Client: The target is a YCII-related domain-containing protein from Mycobacterium: MSTSAHQSALGVGHEVLYFVFSELAGQEPDAIFARLDDHLKFLSQLSSDGILVMGGPLETAEGANSGNGIYVVRAESLAAAEQIVARDPLHQSGIRIPRVNRWNRKKDWSTLPGPGERPWSS

The starting binder is this nanobody: QVQLVESGGGLVQAGGSLRLSCAASGYTGVFYWMGWYRQAPGKERELVAGIRRDGRTKYYADSVKGRFTISRDNAKNTVYLQMNSLKPEDTAVYYCAAIKDRSYRYMYWGQGTQVTVSS

Predicted structure:
């Protein structure tokens, strides 16, 4: 392994995280309540373990419960993230289906190259 | 603090009816969502029915559709489950649950009421 699992190929201004889009599998939005308490306990444990970075439910454009949610986790690889996410009770029950992507989170929006980093400095 | 208290359980013959009630105390607002779960011995707890604070957006498990009706009285912070055409497989402890708001931060649970349907 030549690169840390958390190091982005885009450089020091980025970090590798795993973005989870947890989408309702065709049921009514309130079907999530069948496993919601278990799901909240699962996420709380991930937070306590330093794995969960952020998350929450999504609303429709009208401000109603969409039945969908997002969350972001730390993991050693995409495969590891997928294994963590597979344990979510809402995914295990089939109420939601996850989509997991490696996310190169940009951390520094203010940094510009210094004068010596430009090719025209000569 | 928030407490949910179920009532109305008991023993009933198959084909009979029962009405469960769940009164909430320790919260002056209107719960975003209230629902009924049930758990039979050796089985996982399952959602039976749920209702949003509007009193109109309802959810039913397929196993109870057409037989059970959920309703709520927001002024009393109370949710009801009318159970008709009861079957022995409806035998379980029935639990009331509630969520304060759309943040879904915490689900409150009652202690449960036994429903037993004899054949």
């Amino acid at each position: 392994m030549s690169t840390s699992a958390h190091q982005s190929a885009l450089g020091v201004g980025h970090e590798v995280l795993y973005f989870v889009f947890s989408e309702l599998a065709g049921q009514e939005p309130d079907a999530i309540f069948a496993r919601l308490d278990d799901h909240l306990k699962f996420l709380s444990q991930l937070s306590s373990d330093g794995i969960l970075v952020m998350g929450g439910p999504l609303e429709t454009a009208e401000g109603a419960n969409s039945g969908n949610g997002i969350y972001v986790v730390r993991a050693e690889s995409l495969a590891a993230a997928e294994q963590i996410v597979a344990r979510d009770p809402l995914h295990q029950s089939g109420i939601r289906i996850p989509r997991v992507n490696r996310w190169n989170r940009k951390k520094d929006w203010s940094t510009l190259p210094g004068p010596g980093e430009r090719p025209w400095s000569s | 603090q928030v407490q949910l208290v179920e009532s109305g359980g008991g023993l009933v013959q198959a084909g009979g009816s029962l009405r469960l009630s769940c009164a909430a105390s320790g919260y002056t607002g209107v719960f975003y969502w209230m629902g009924w779960y049930r758990q039979a011995p050796g089985k996982e707890r399952e959602l039976v029915a749920g209702i949003r604070r509007d009193g109109r957006t309802k959810y039913y498990a397929d196993s109870v559709k057409g037989r059970f009706t959920i309703s709520r009285d927001n002024a009393k912070n109370t949710v009801y489950l009318q159970m008709n055409s009861l079957k022995p497989e409806d035998t379980a402890v029935y639990y009331c649950a509630a969520i304060k708001d759309r943040s879904y931060r915490y689900m409150y649970w009652g202690q449960g009421t036994q429903v037993t349907v004899s054949s």

Where do they meet?

Consultant: Mainly along a target helix, with both chains numbered sequentially rather than by an antibody scheme. Binder W33, L47, I99 and Y104 surround target F33, and binder Y37 hydrogen-bonds to its backbone. Binder R52 and R102 form salt bridges with target D30 and E59, respectively. All structures and outcomes here are computed predictions, untested by experiment.

Client: How does M107D, in CDR3, fare?

Consultant: It is predicted to be severely damaging. The methionine rests against target L36 and D37, whereas the aspartate candidate has no reliable placement. Losing a hydrophobic contact and putting one acid beside another probably both hurt.

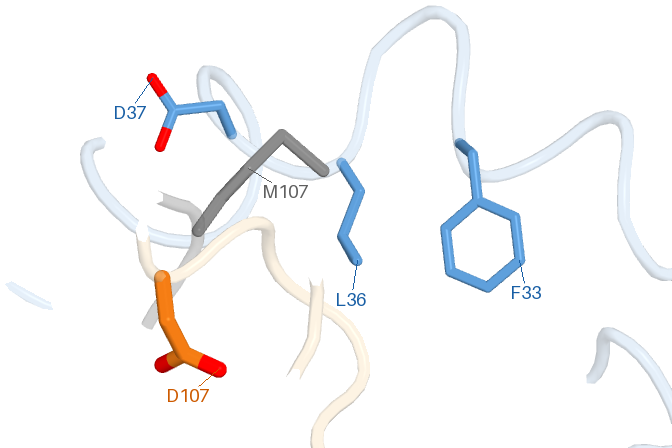
M107D laid onto the earlier pose, with the old side chain gray, the new one orange and target F33, L36 and D37 blue. Only one of the repeated predictions is pictured each time, with dashes for its possible hydrogen bonds; the description keeps to bonds found in a majority of the models.

Client: What about W33R, in CDR1?

Consultant: This too is predicted to be very damaging. The tryptophan lies against target F33, and with arginine no dependable pose emerges. A flexible, charged side chain seems a poor substitute for a broad aromatic face.

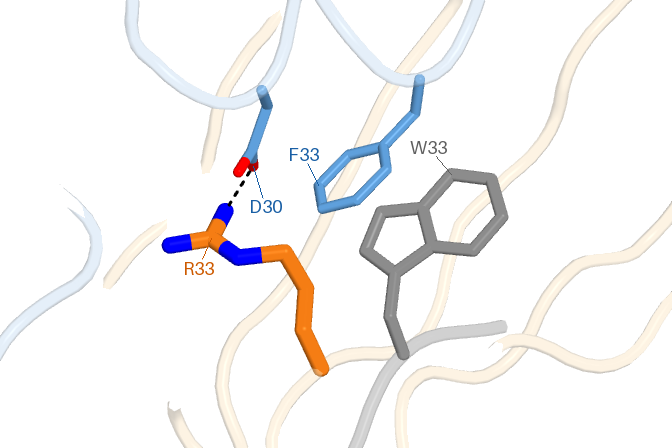
W33R with target D30 and F33.

Client: And S103G, in CDR3?

Consultant: That edit is predicted to be advantageous, so this candidate becomes the working design. Serine has no consistent target contact, while glycine just grazes target P57. Binder R52 gains packing against target D30, and binder Y104 against target I32. Glycine's backbone freedom may let the loop settle closer.

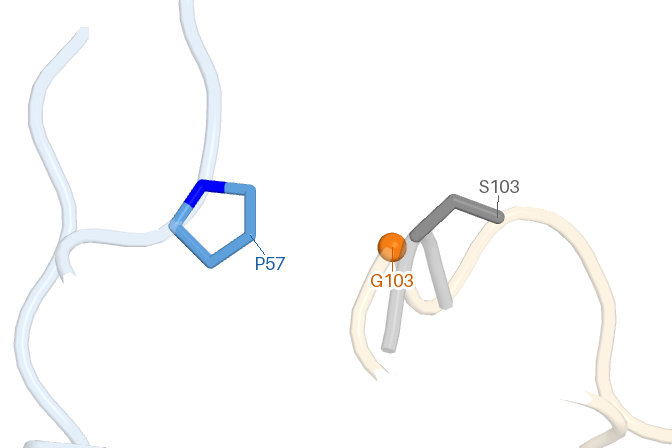
S103G with target P57.

Client: What does W33N do?

Consultant: It is predicted to be highly damaging. With the tryptophan gone from target F33, the binder cannot be placed with confidence. Asparagine is neutral, which suggests that charge alone does not explain the arginine result.

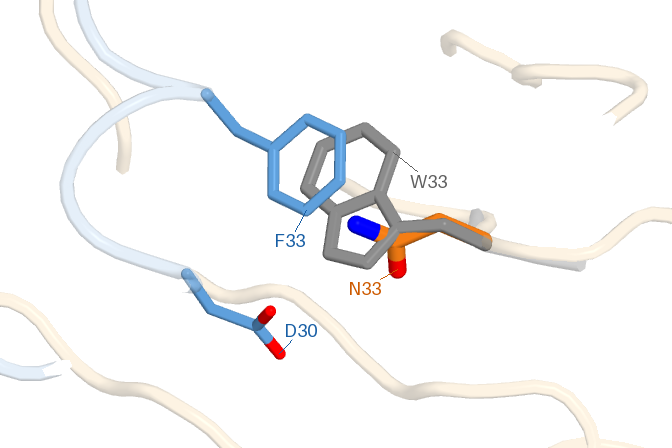
W33N laid onto the earlier pose, with target D30 and F33.

Client: How about Y104N, in CDR3?

Consultant: The candidate is predicted to be severely damaging to the interface. The tyrosine sits against target I32, F33, L36 and P57 and hydrogen-bonds to target N65. Asparagine yields no trustworthy pose, and is probably too small and polar for that hydrophobic patch.

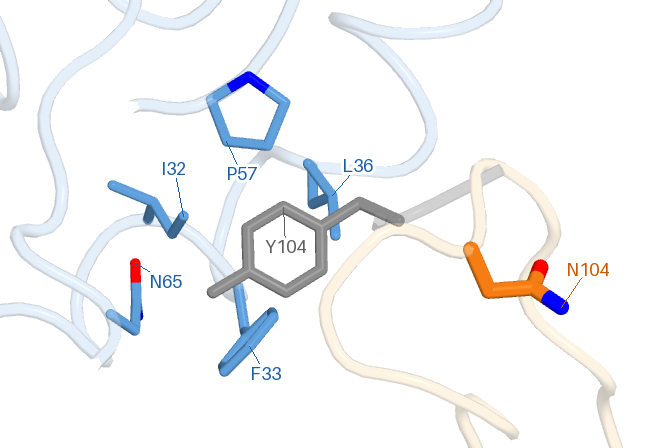
Y104N with target I32, F33, L36, P57 and N65.

Client: Suppose W33R and M107G come together?

Consultant: Together they are predicted to be very damaging. The side chains covering target F33, L36 and D37 are replaced, and the pose becomes uncertain. W33R is already disruptive alone, so the glycine's share is unknown.

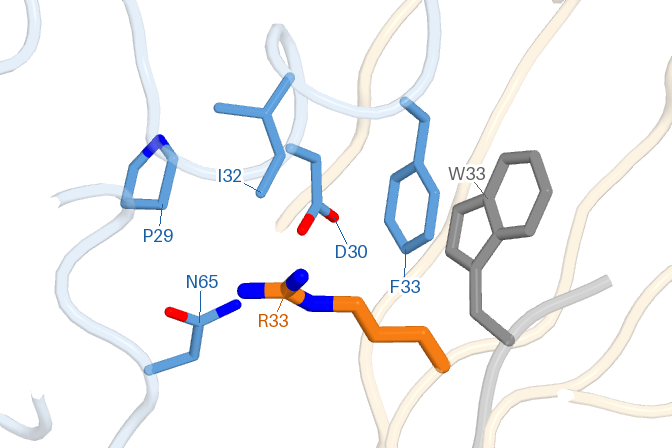
W33R with target P29, D30, I32, F33 and N65.

Client: What happens with R105D, in CDR3?

Consultant: This charge reversal is predicted to be advantageous, and it joins S103G in the working design. Either residue only brushes target L40, though binder R102 gains packing against target E59. Less positive charge in the loop might help it settle, but the direct contacts do not explain the gain.

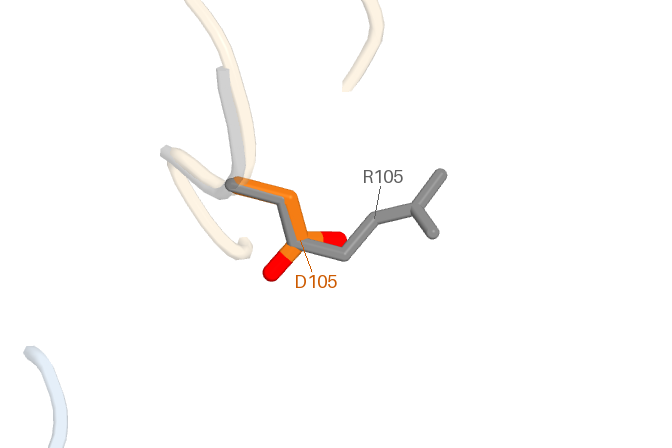
R105D, with no target residue near enough to draw.

Client: And G103D?

Consultant: It is predicted to be damaging, so glycine stays. Both residues skim target P57, but binder Y104 loses its packing with target I32, and binder M107 with target D37. As with serine, a side chain here may restrict how the loop lies.

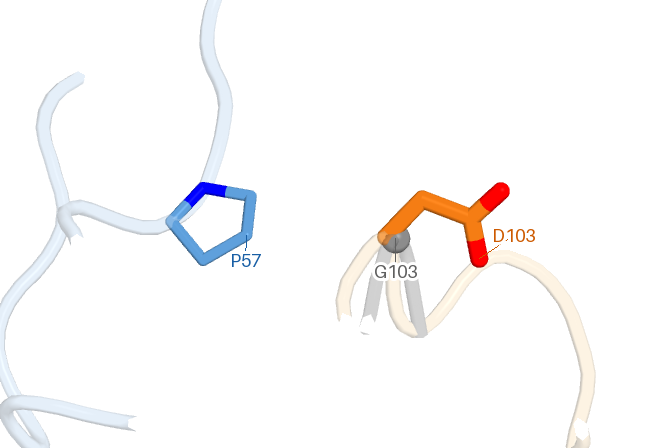
G103D with target P57.

Client: How does Y104S compare with the working design?

Consultant: Serine is predicted to be damaging. The tyrosine's contacts with target I32, F33, L36, P57 and N65 give way to a faint touch on target L40. Like asparagine, serine probably offers too little nonpolar surface.

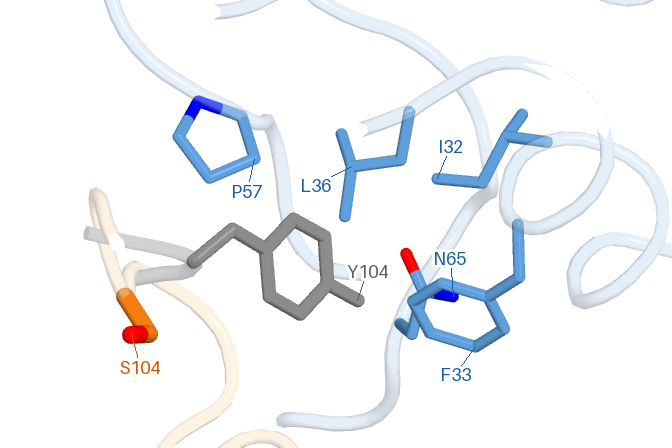
Y104S with target I32, F33, L36, P57 and N65.

Client: What about T57F, in CDR2?

Consultant: That edit is predicted to be damaging. Threonine and phenylalanine both make only marginal contact with target D30, so the contacts offer no clear reason. The ring may simply be left exposed beside an acidic edge.

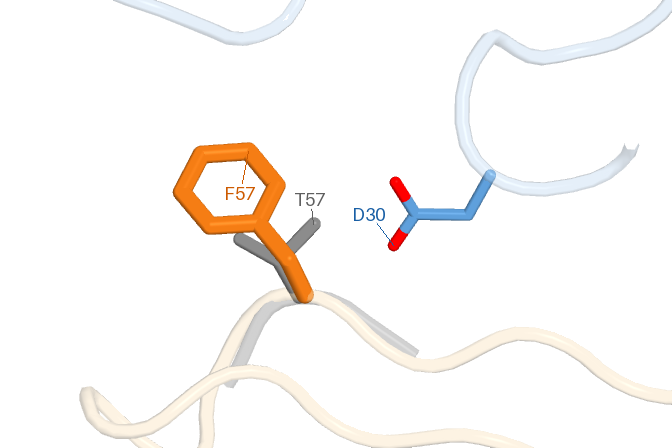
T57F with target D30.

Client: And I99W, in CDR3?

Consultant: It is predicted to be tolerated, with no real change, and the working design keeps isoleucine. Tryptophan retains the contact with target F33 and reaches target L36, while binder Y32 and R102 gain packing with target N65. However, binder Y104 loses target I32, F33 and L36, so gains and losses may cancel.

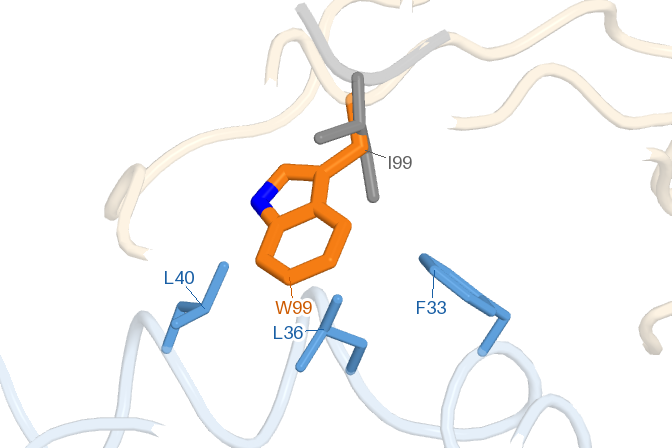
I99W with target F33, L36 and L40.

Client: What does I99V give?

Consultant: Valine is also predicted to be tolerated, roughly level with the working design, and is not carried forward. It meets target F33 as isoleucine does, and binder R102 picks up target A64. This position seems to accept hydrophobic side chains of quite different sizes.

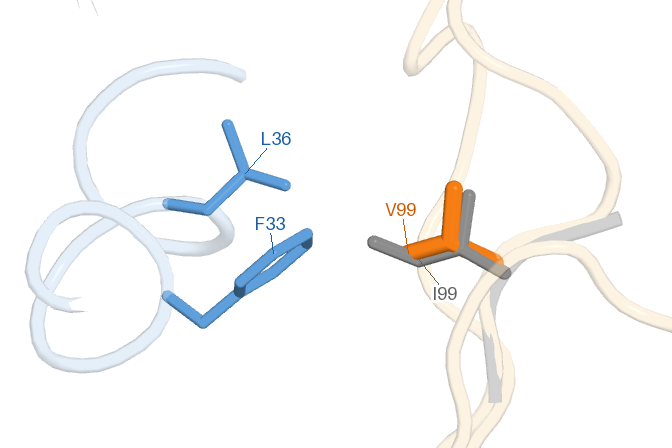
I99V with target F33 and L36.

Client: How about W33A?

Consultant: The edit is predicted to be severely damaging. The ring against target F33 shrinks to a methyl group, and no reliable pose remains. Charged, polar and small nonpolar replacements all fare badly, which points to a need for tryptophan's large, flat surface.

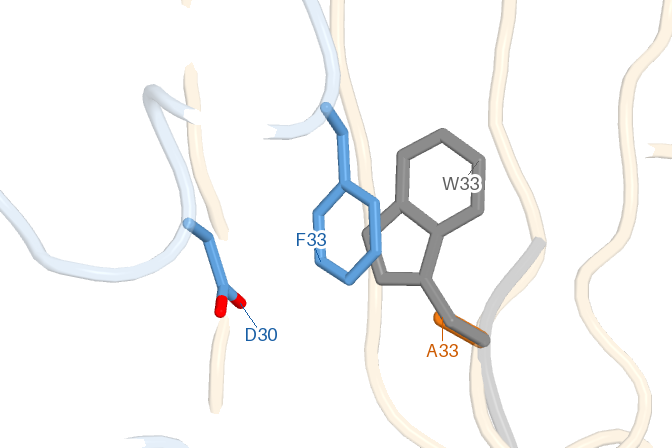
W33A laid onto the earlier pose, with target D30 and F33.

Client: What about a candidate with I99Q and Y104Q?

Consultant: That pair is predicted to be highly damaging. Binder Q99 still lies against target F33, but Q104 gives up the tyrosine's contacts and scarcely reaches target L40. Binder R102 also loses packing with target E59. The other polar replacements make position 104 the likelier cause, though the edits are not separated.

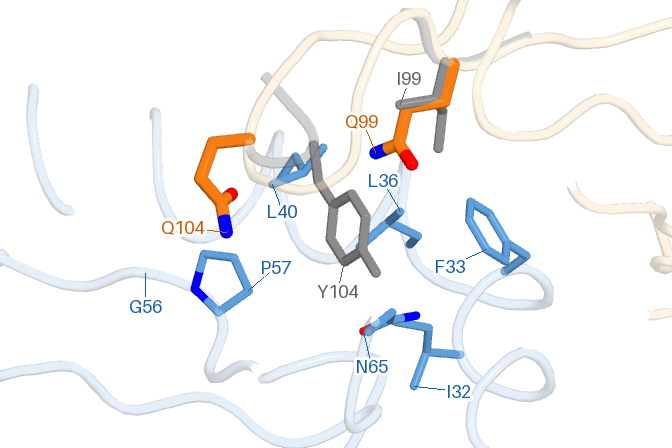
Y104Q and I99Q with target I32, F33, L36, L40, G56, P57 and N65.

Client: And Y106P, in CDR3?

Consultant: Proline here is predicted to be very damaging. The tyrosine only grazes target L40 and proline makes no lasting contact, while binder R45 gains a salt bridge to target D37. These changes hardly explain so large a drop. Proline may distort the backbone that positions binder Y104 and M107.

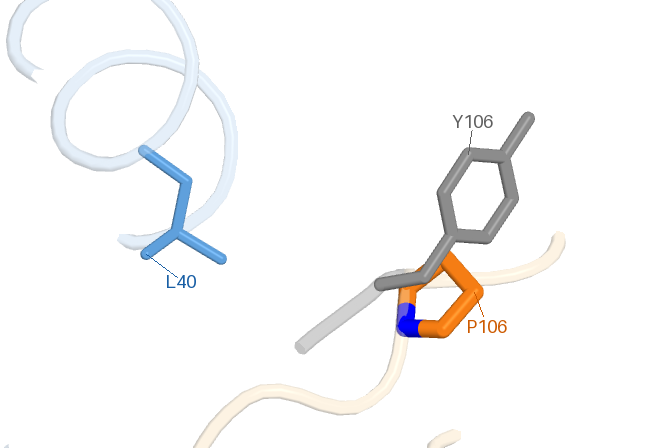
Y106P with target L40.

Client: How do R102P and D105Y, both in CDR3, fare together?

Consultant: They are predicted to be tolerated, about even with the working design, which stays as it is. The arginine's salt bridge to target E59 and hydrogen bond to the target G63 backbone become light proline contacts with target P57, E59, G63, A64 and N65. Binder position 105 still just brushes target L40. Binder Y32 gains packing with target N65, binder Y104 moves its hydrogen bond from target N65 to R96, and binder Y59 loses target E28 and D30. The exchanges appear to balance.

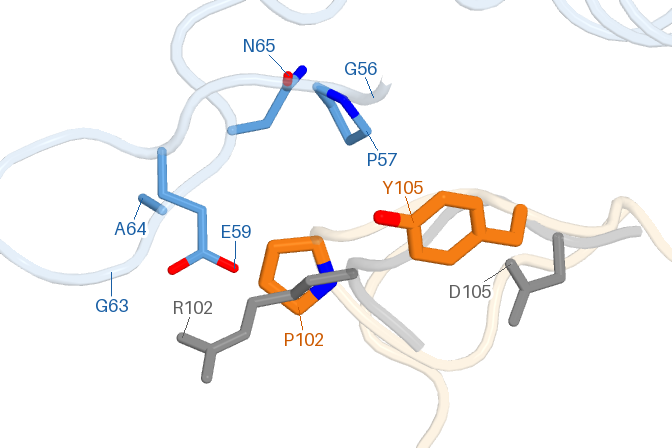
R102P and D105Y with target G56, P57, E59, G63, A64 and N65.

Client: And R102P with Y104L?

Consultant: This combination is predicted to be advantageous, and both edits enter the working design. Proline keeps the packing against target E59, without the salt bridge or the bond to target G63. Leucine holds target F33, L36 and P57 but gives up I32 and N65, while binder Y32 gains packing with target N65. Leucine plausibly supplies the nonpolar surface that the polar replacements lack, and proline may stiffen the loop. Neither edit appears alone, so the credit belongs to the pair.

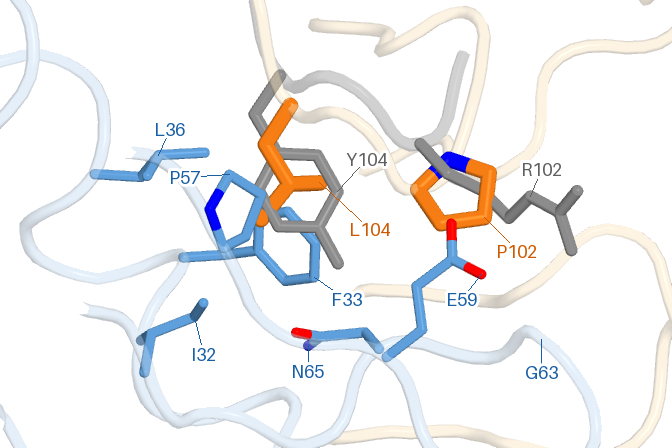
Y104L and R102P with target I32, F33, L36, P57, E59, G63 and N65.

Client: What does Y32K, in CDR1, do?

Consultant: It is predicted to be damaging. The tyrosine leans on target N65 and hydrogen-bonds to its backbone, whereas lysine finds no stable partner. Binder R45 also loses a salt bridge to target D38, and binder P102 and L104 lose packing with target E59 and F33, respectively. The tyrosine may therefore steady the wider interface.

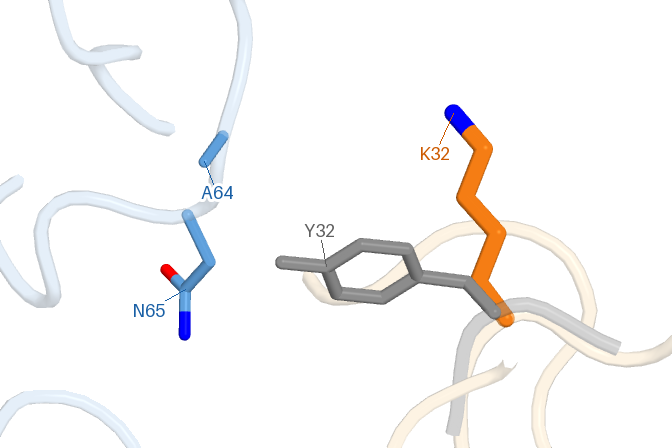
Y32K with target A64 and N65.

Client: Which design is best overall?

Consultant: The one carrying R102P, S103G, Y104L and R105D. It is predicted to be far better than the start, and its interface is modelled with confidence.

Its sequence is: QVQLVESGGGLVQAGGSLRLSCAASGYTGVFYWMGWYRQAPGKERELVAGIRRDGRTKYYADSVKGRFTISRDNAKNTVYLQMNSLKPEDTAVYYCAAIKDPGLDYMYWGQGTQVTVSS

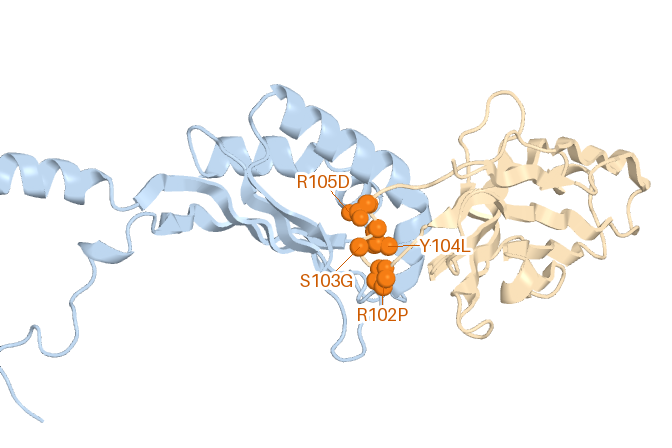
The final complex, with the target pale blue, the binder pale orange and side chains that differ from the start as orange spheres.

Client: What does this target want from a binder?

Consultant: The predictions favor a hydrophobic enclosure around target F33 and L36. That means tryptophan at binder position 33 and a substantial hydrophobic side chain, leucine or tyrosine, at 104, supported by binder L47 and M107. Binder position 99 accepts isoleucine, valine or tryptophan.

Around that core, they favor binder Y32 and Y37 bonding to the target backbone, and binder R52 and R45 pairing with target D30 and D38, although of these only Y32 is probed by an edit. In CDR3 they prefer glycine at 103, aspartate over arginine at 105, and proline at 102 when paired with leucine at 104. The salt bridge to target E59 appears dispensable.

On the binder, they disfavor replacing W33, putting asparagine or serine at 104, and introducing aspartate at 103 or 107, proline at 106, lysine at 32 or phenylalanine at 57.